This site on a Streptomyces GIY-YIG nuclease family protein poses a mixed chemical problem: aromatic and aliphatic side chains lie among acidic, basic and polar groups, so a binder has to cover nonpolar surface while accommodating charge. The binder was a nanobody, numbered sequentially along its chain. All structures were modeled, and the effects on binding are computed estimates that no experiment has tested.

Target sequence: MNDVAFAIGNFDEETGYRPLHIPDRGHENVVYFILNGNRVKIGTTTHLRNRVRALALAPRNVIACVPGDRRKEDELHARFSELRIGRTEWFAFEDPIADAVNDWHARAIVLRRHANANLFAVPHGA

Starting nanobody: QVQLVESGGGSVQAGGSLRLSCVASGDTSRVLSYGWFRQAPGKEREGVAALRRGGGTTYYADSVKGRFTVSLDNAKNTVYLQMNSLKPEDTALYYCAALLLLRSRLLNPDYYSYWGQGTQVTVSA

Structure prediction before any mutation:
């Protein structure tokens, strides 16, 4: 399985909870999970900050980002299809999705291999 | 290793109000959610109110909606439960709990890893 989980956690094991830092500019294509209440949107973008703003939400609403484009998005939509709300990109936020996010966070790796990926990192001492 | 200490319980008449406090200490930076739970004698522990850190999203049992409010003061690491319009059926031992994983159903006590000792709330008719 080629799932590489970005370290877009909502906490730092040494210093505690941190809001997700979303870049001010474009980045590699990601599949995002945006939590709003009891629903989560699973979509793809190269401008995550614009997507969050378009939803009138905040960076803290992003609970995960994984690398990928439409193919990865389709894979995840299929994986969680029983939770899908109608024909939308919104899903009921239930434990299958929460478990996947927890698993990705547990395997999270701080990525330093790509400039756009580094834009997701929370600055040290912030 | 999170420690939780509840306070603010007591006896009140129906219609009264109480404010419970829960001071969290230790490795609190890893806590993602806090919850309030209650257990009356001979009954199962049940979720009352919960919140997610960092966003303020709150959840309430149907039996307390509109009457109870959960809140968090991050600077003091203190979780509050404001209980208004209290009823005799609210009588219970109230517990604060901390959750270090992302979960969908924050009122499920089985998800929580750290628990306080509880504070008694007694509501007389």
């Amino acid at each position: 399985m080629n799932d590489v989980a970005f370290a877009i956690g909502n906490f730092d094991e040494e210093t505690g909870y941190r809001p997700l830092h979303i870049p001010d500019r474009g980045h590699e294509n990601v599949v995002y999970f945006i939590l709003n209440g009891n629903r989560v949107k699973i979509g793809t973008t190269t401008h995550l900050r614009n997507r969050v703003r378009a939803l009138a939400l905040a960076p803290r609403n992003v609970i995960a980002c994984v690398p990928g484009d439409r193919r990865k998005e389709d894979e995840l939509h299929a994986r969680f299809s029983e939770l899908r709300i109608g024909r939308t990109e919104w899903f009921a936020f239930e434990d299958p999705i929460a478990d996947a996010v927890n698993d990705w966070h547990a395997r999270a790796i701080v990525l330093r291999r790509h400039a756009n990926a580094n834009l997701f990192a929370v600055p040290h001492g912030a | 290793q999170v420690q939780l200490v509840e306070s603010g319980g007591g006896s009140v008449q129906a219609g009264g109000s109480l404010r419970l406090s829960c001071v969290a200490s230790g490795d609190t930076s890893r806590v993602l959610s806090y919850g309030w739970f209650r257990q009356a004698p001979g009954k199962e522990r049940e979720g009352v109110a919960a919140l997610r850190r960092g966003g303020g999203t709150t959840y309430y049992a149907d039996s307390v909606k509109g009457r109870f409010t959960v809140s968090l003061d991050n600077a003091k690491n203190t979780v509050y439960l404001q209980m208004n319009s209290l009823k005799p059926e609210d009588t219970a031992l109230y517990y604060c709990a901390a959750l270090l994983l992302l979960r969908s159903r924050l009122l499920n006590p089985d998800y929580y890893s750290y628990w306080g000792q509880g504070t008694q709330v007694t509501v007389s008719a």

In the starting model, CDR3 supplied most of the interface, with binder Leu102 against target Ile63, Phe93, Ala98 and Val101, and neighboring residues facing target Glu94, Asp95 and Asp99. CDR1 met the target loop around Tyr17, and CDR2 reached target Leu35 and Phe93. Each trial modified the baseline, the best design up to that point.

In trial 1, p.Leu32Ala/p.Ser104Arg/p.Arg105His was expected to be a weaker binder. Arg104 formed a salt bridge with target Glu94, while His105 gave one up. The side-chain hydrogen bonding of Ser104 to target Asp95 disappeared, as did that of binder Tyr111, and Ala32 lost a faint contact with target Tyr17. No single substitution could be blamed.

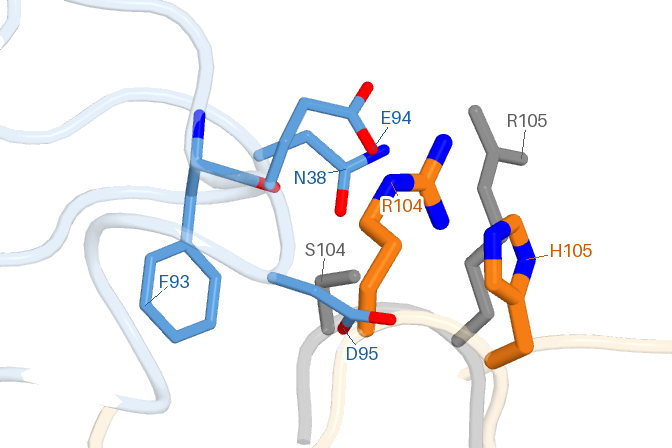
Binder p.Ser104Arg/p.Arg105His beside target Asn38, Phe93, Glu94 and Asp95, with old side chains gray, new ones orange and target residues blue. Here and below, any dashes link polar atoms that lie close in one sampled model; the description keeps to bonds found in a majority of the models.

Trial 2, p.Arg105Asn, left predicted binding essentially unchanged and was not adopted. The salt bridge to target Glu94 vanished without replacement, suggesting that this ion pair contributed little.

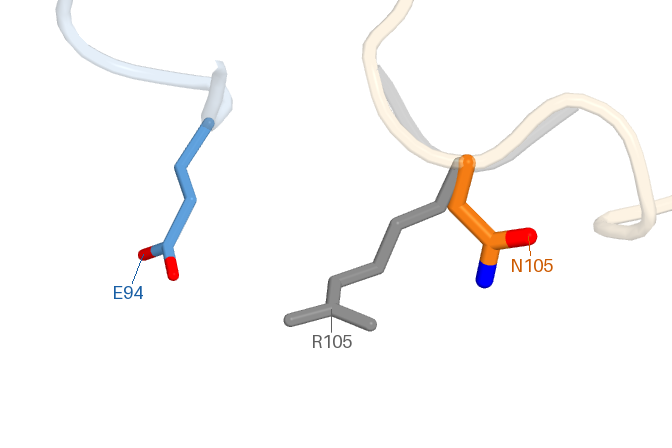
Binder p.Arg105Asn near target Glu94.

A much weaker binder was expected from p.Ser29Gly/p.Leu102Val/p.Arg105Thr in trial 3. No reliable pose emerged. Shortening Leu102 may have loosened its nonpolar packing, although the other substitutions also affected residues that contacted target Tyr17 and Glu94.

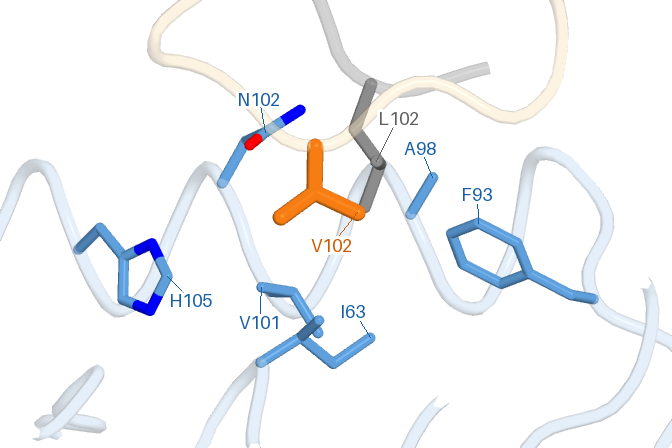
Binder p.Leu102Val among target Ile63, Phe93, Ala98, Val101 and Asn102.

Trial 4 introduced p.Ser29Asn/p.Gly54Ile/p.Gly56Arg, which was expected to be a stronger binder and became the baseline. Gly54 had only grazed target Arg60, whereas Ile54 rested against target Tyr17 and Leu35. Asn29 preserved the main-chain hydrogen bond to Tyr17, and Arg56 found no stable partner. The added nonpolar contact was a plausible cause, though this trial did not isolate it.

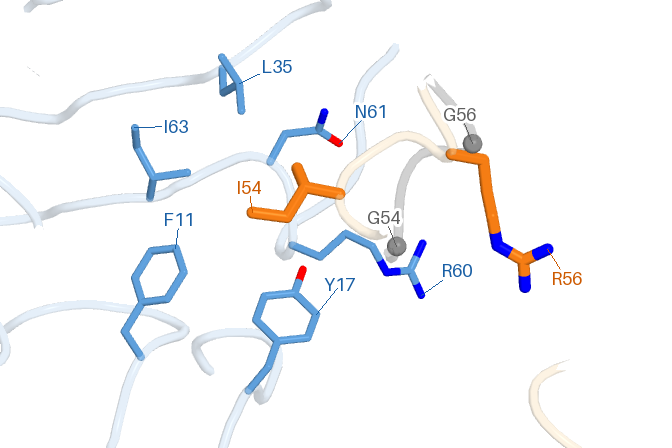
Binder p.Gly54Ile/p.Gly56Arg near target Tyr17, Leu35 and Arg60, with the old binder superposed on the new pose.

With p.Ile54Thr, trial 5 was expected to give a weaker binder. The smaller, more polar threonine only brushed target Tyr17, Leu35, Arg60 and Ile63, and new contacts from binder Leu32 and Leu102 to target Ile8 did not compensate. This supported a role for hydrophobic packing at position 54.

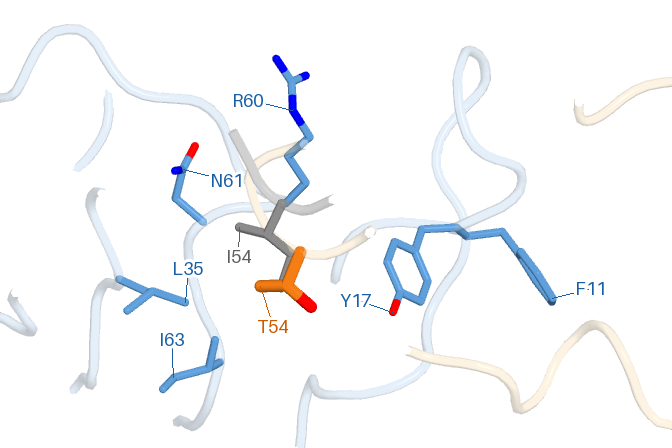
Binder p.Ile54Thr near target Tyr17, Leu35, Arg60 and Ile63.

The p.Arg103Thr variant of trial 6 was expected to be a weaker binder. Threonine could not maintain the salt bridge to target Asp99. Binder Arg105 also switched from target Glu94 to Asp95, binder Tyr111 lost its hydrogen bond to Asp95, and binder Arg53 approached the like-charged target Arg60. Arg103 therefore appeared to help organize the polar interface.

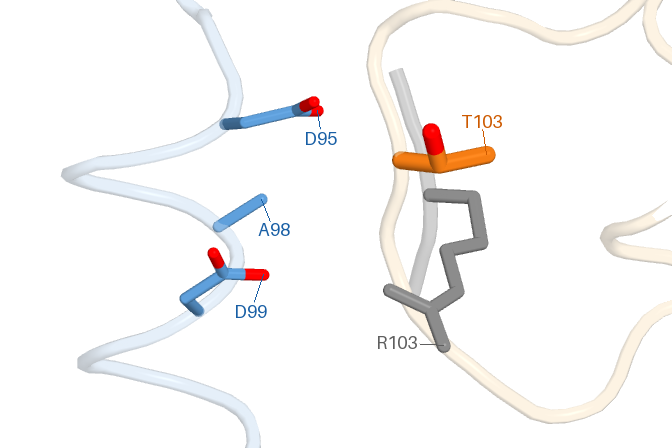
Binder p.Arg103Thr beside target Asp95, Ala98 and Asp99.

In trial 7, p.Ser104Glu was expected to be a much weaker binder. Serine had hydrogen-bonded to target Glu94 and Asp95, and the variant could not be placed with confidence. Repulsion from these carboxylates was a likely reason.

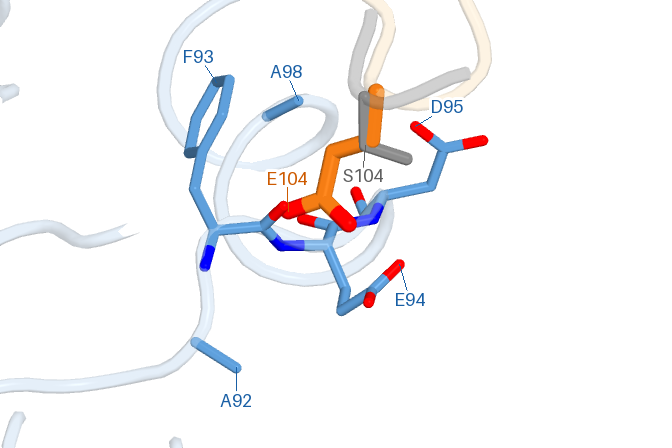
Binder p.Ser104Glu near target Phe93, Glu94 and Asp95, with the variant superposed on the earlier pose.

Trial 8 combined p.Arg30Ser/p.Leu32Ala/p.Arg105Asn and was expected to yield a weaker binder. Position 30 lost contact with target Gly16, position 32 with target Phe11 and Tyr17, and position 105 with target Glu94. Binder Leu102 and Ser104 also shed contacts. Because p.Arg105Asn had been neutral on the earlier baseline, the shortened CDR1 side chains were the likelier cause.

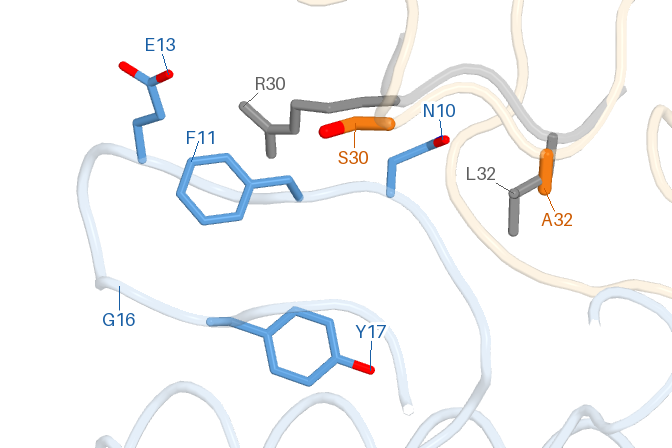
Binder p.Arg30Ser/p.Leu32Ala near target Phe11, Gly16 and Tyr17.

For p.Arg30Lys/p.Leu32Thr/p.Leu102Gly in trial 9, the expectation was a much weaker binder. The model gave no dependable pose. Glycine removed the side chain that had covered target Ile63, Phe93 and Val101, while threonine replaced the leucine on target Phe11 and Tyr17, so several losses may have compounded.

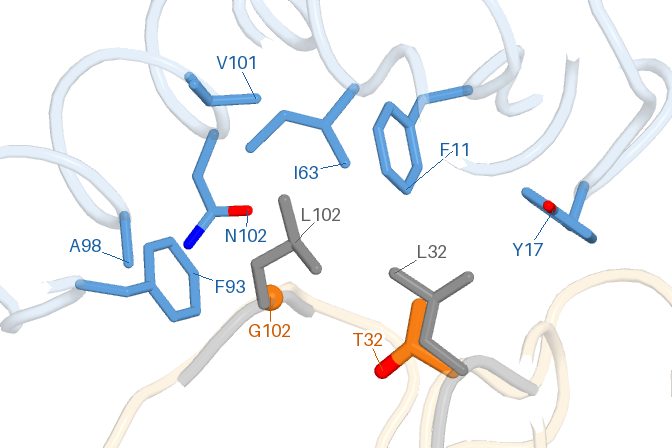
Binder p.Leu102Gly/p.Leu32Thr near target Phe11, Tyr17, Ile63, Phe93 and Val101, with the variant superposed on the earlier pose.

Trial 10 tested p.Leu102Glu, which was expected to be a much weaker binder. This substitution alone abolished a credible pose. A carboxylate among target Ile63, Phe93 and Val101 would shed water without gaining a countercharge, which probably explained the result.

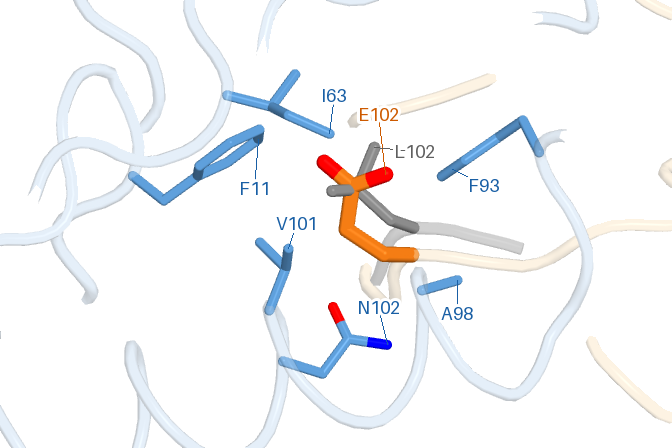
Binder p.Leu102Glu among target Ile63, Phe93 and Val101, with the variant superposed on the earlier pose.

In trial 11, p.Arg30Asn/p.Tyr59His/p.Leu102Thr was expected to be a much weaker binder. Its placement was uncertain. Arg30 had contacted target Gly16 and Tyr59 had just reached target Gly37, but a short, polar threonine at the nonpolar Leu102 site seemed the larger liability.

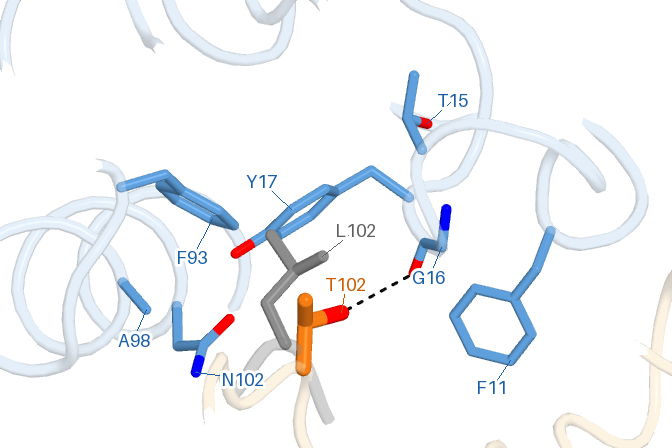
Binder p.Leu102Thr near target Phe11, Tyr17, Phe93 and Asn102.

A weaker binder was expected in trial 12, from p.Asn29Leu/p.Tyr59Leu/p.Leu102Val. Val102 kept its backbone hydrogen bond to target Asn102 and lay against target Phe93 and Ala98, but no longer reached Ile63 or Val101. Leu29 lost the main-chain bond to target Tyr17, and Leu59 had no stable contact. Valine could thus be accommodated here, unlike in trial 3, but apparently filled the site incompletely.

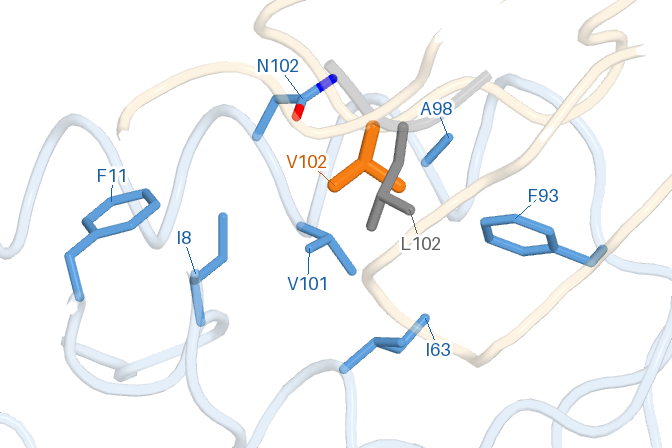
Binder p.Leu102Val near target Ile63, Phe93, Ala98 and Val101.

Trial 13, p.Ser104Pro, was expected to produce a stronger binder and was carried forward. Proline gave up serine's hydrogen bonds and instead nestled against target Phe93, Glu94 and Asp95, while binder Arg105 added a salt bridge to Asp95. Close fit and a stiffer loop may have outweighed the lost bonds, along with lost contacts from binder Arg30 to target Gly16 and binder Leu102 to target Val101.

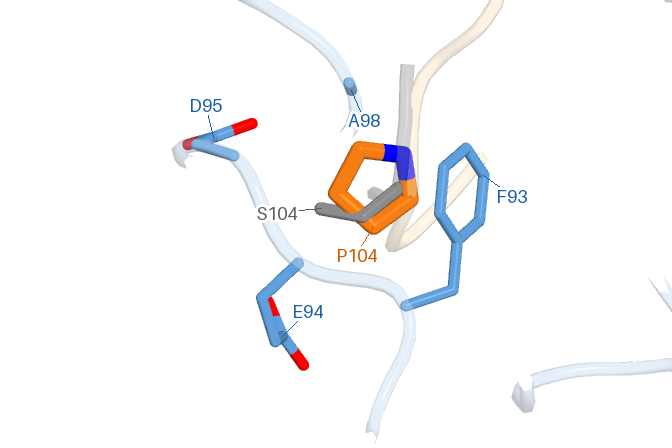
Binder p.Ser104Pro beside target Phe93, Glu94 and Asp95.

The p.Gly55Ile variant in trial 14 was expected to be a stronger binder and became the baseline. Where glycine had no stable contact, Ile55 leaned on target Asn61 and hydrogen-bonded through its backbone to target Arg60. Binder Ile54 gained packing on target Tyr17 and Arg18, and binder Asn29 on target Thr15, suggesting that both loops sat more closely.

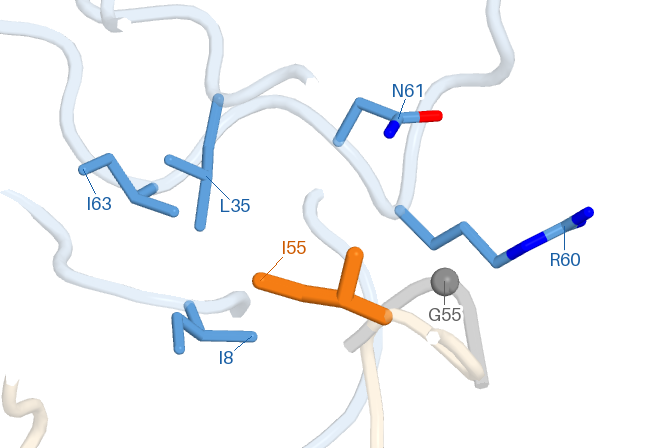
Binder p.Gly55Ile near target Arg60 and Asn61, with the old binder superposed on the new pose.

In trial 15, p.Leu100Asp was expected to be a comparable binder and was not retained. Neither side chain engaged the target, which probably explained why the charge was tolerated. Binder Ile54 lost contact with target Arg18 at no evident cost.

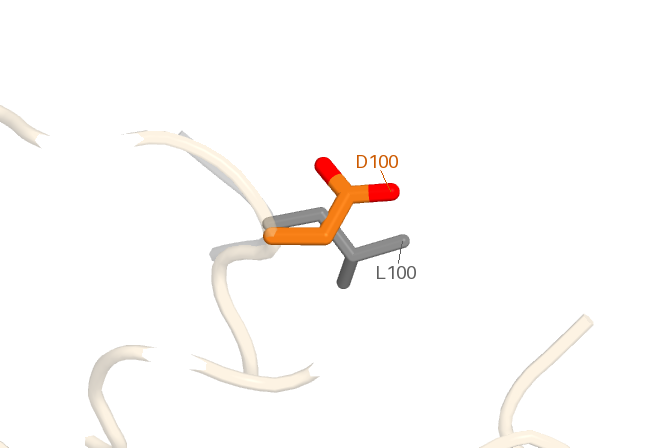
Binder p.Leu100Asp, with no target residue close enough to draw.

Trial 16, p.Ile54Phe/p.Tyr59Met/p.Leu102Arg, was expected to give a much weaker binder. The pose shifted. Arg102 left target Ile8, Ile63 and Val101 and hydrogen-bonded to the backbone of target Thr15, while Phe54 lay on target Phe11 and Glu13 instead of Tyr17, Arg18 and Pro19. Met59 could not keep tyrosine's hydrogen bond to target Gly37, and binder Asn29 lost its bond to Tyr17. Charge at position 102 may have driven the displacement.

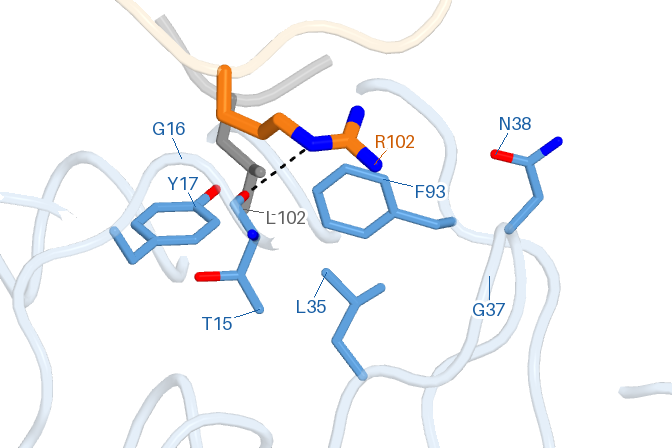
Binder p.Leu102Arg near target Thr15, Gly16, Tyr17 and Phe93.

With p.Leu102Gln/p.Arg105His/p.Tyr111Lys in trial 17, a much weaker binder was expected. Gln102 also turned toward the target Thr15 backbone in a displaced pose, and the bond from binder Asn29 to target Tyr17 broke. His105 replaced arginine's salt bridges with a hydrogen bond to target Glu94, and Lys111 paired with target Asp99 in place of Asp95. These new polar contacts apparently did not make up for those lost.

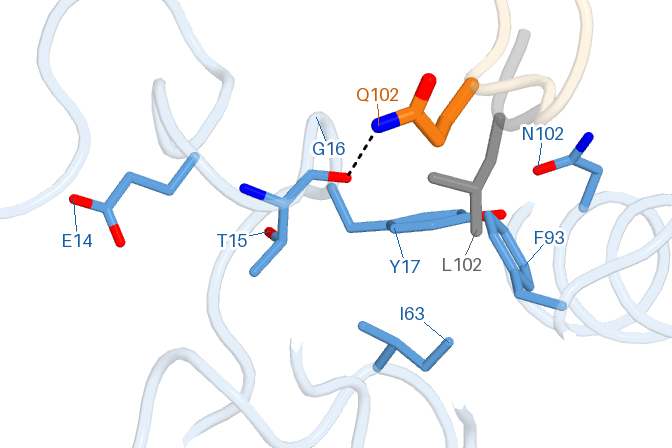
Binder p.Leu102Gln near target Thr15, Gly16, Tyr17 and Phe93.

Trial 18, p.Thr28Val, made no appreciable difference to predicted binding, and the baseline stood. Neither residue held a contact with the target, and the lapse of binder Ile54's contact with target Arg18 again seemed inconsequential.

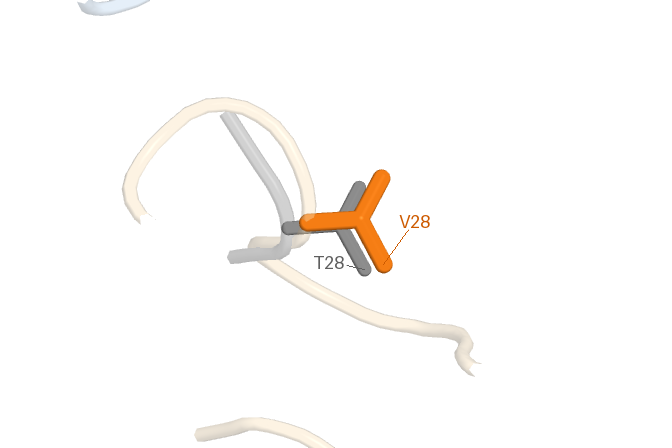
Binder p.Thr28Val, with no target residue within drawing range.

The best design overall came from trial 14 and carried p.Ser29Asn/p.Gly54Ile/p.Gly55Ile/p.Gly56Arg/p.Ser104Pro. It had a confidently modeled interface and was expected to be a much stronger binder than the starting nanobody.

Final nanobody: QVQLVESGGGSVQAGGSLRLSCVASGDTNRVLSYGWFRQAPGKEREGVAALRRIIRTTYYADSVKGRFTVSLDNAKNTVYLQMNSLKPEDTALYYCAALLLLRPRLLNPDYYSYWGQGTQVTVSA

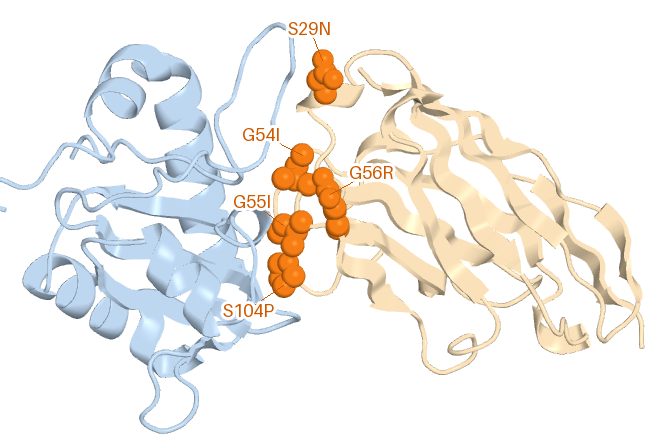
The final complex, with the target pale blue, the binder pale orange and side chains that differ from the start as orange spheres.

The predictions favored leucine at binder position 102, against target Ile8, Ile63, Phe93 and Val101. Every variant with a smaller, polar or charged residue there fared worse, although only glutamate was tested alone. They also favored isoleucine at 54 and 55, extending coverage to target Tyr17, Arg18, Pro19 and Asn61. Along target Glu94, Asp95 and Asp99, the preferred arrangement was arginine at 103 and a compact, rigid proline at 104, supported by Tyr111 and the seemingly more dispensable Arg105. Less directly, the models favored keeping Arg30, Leu32 and the main-chain bond from position 29 to target Tyr17. Binder Arg56 ended near the like-charged target Arg60 and had no demonstrated benefit, while positions 28 and 100 tolerated the changes tried. The predictions argued most clearly against acidic residues at 102 or 104 and against trading nonpolar packing or the Arg103 salt bridge for a short polar side chain.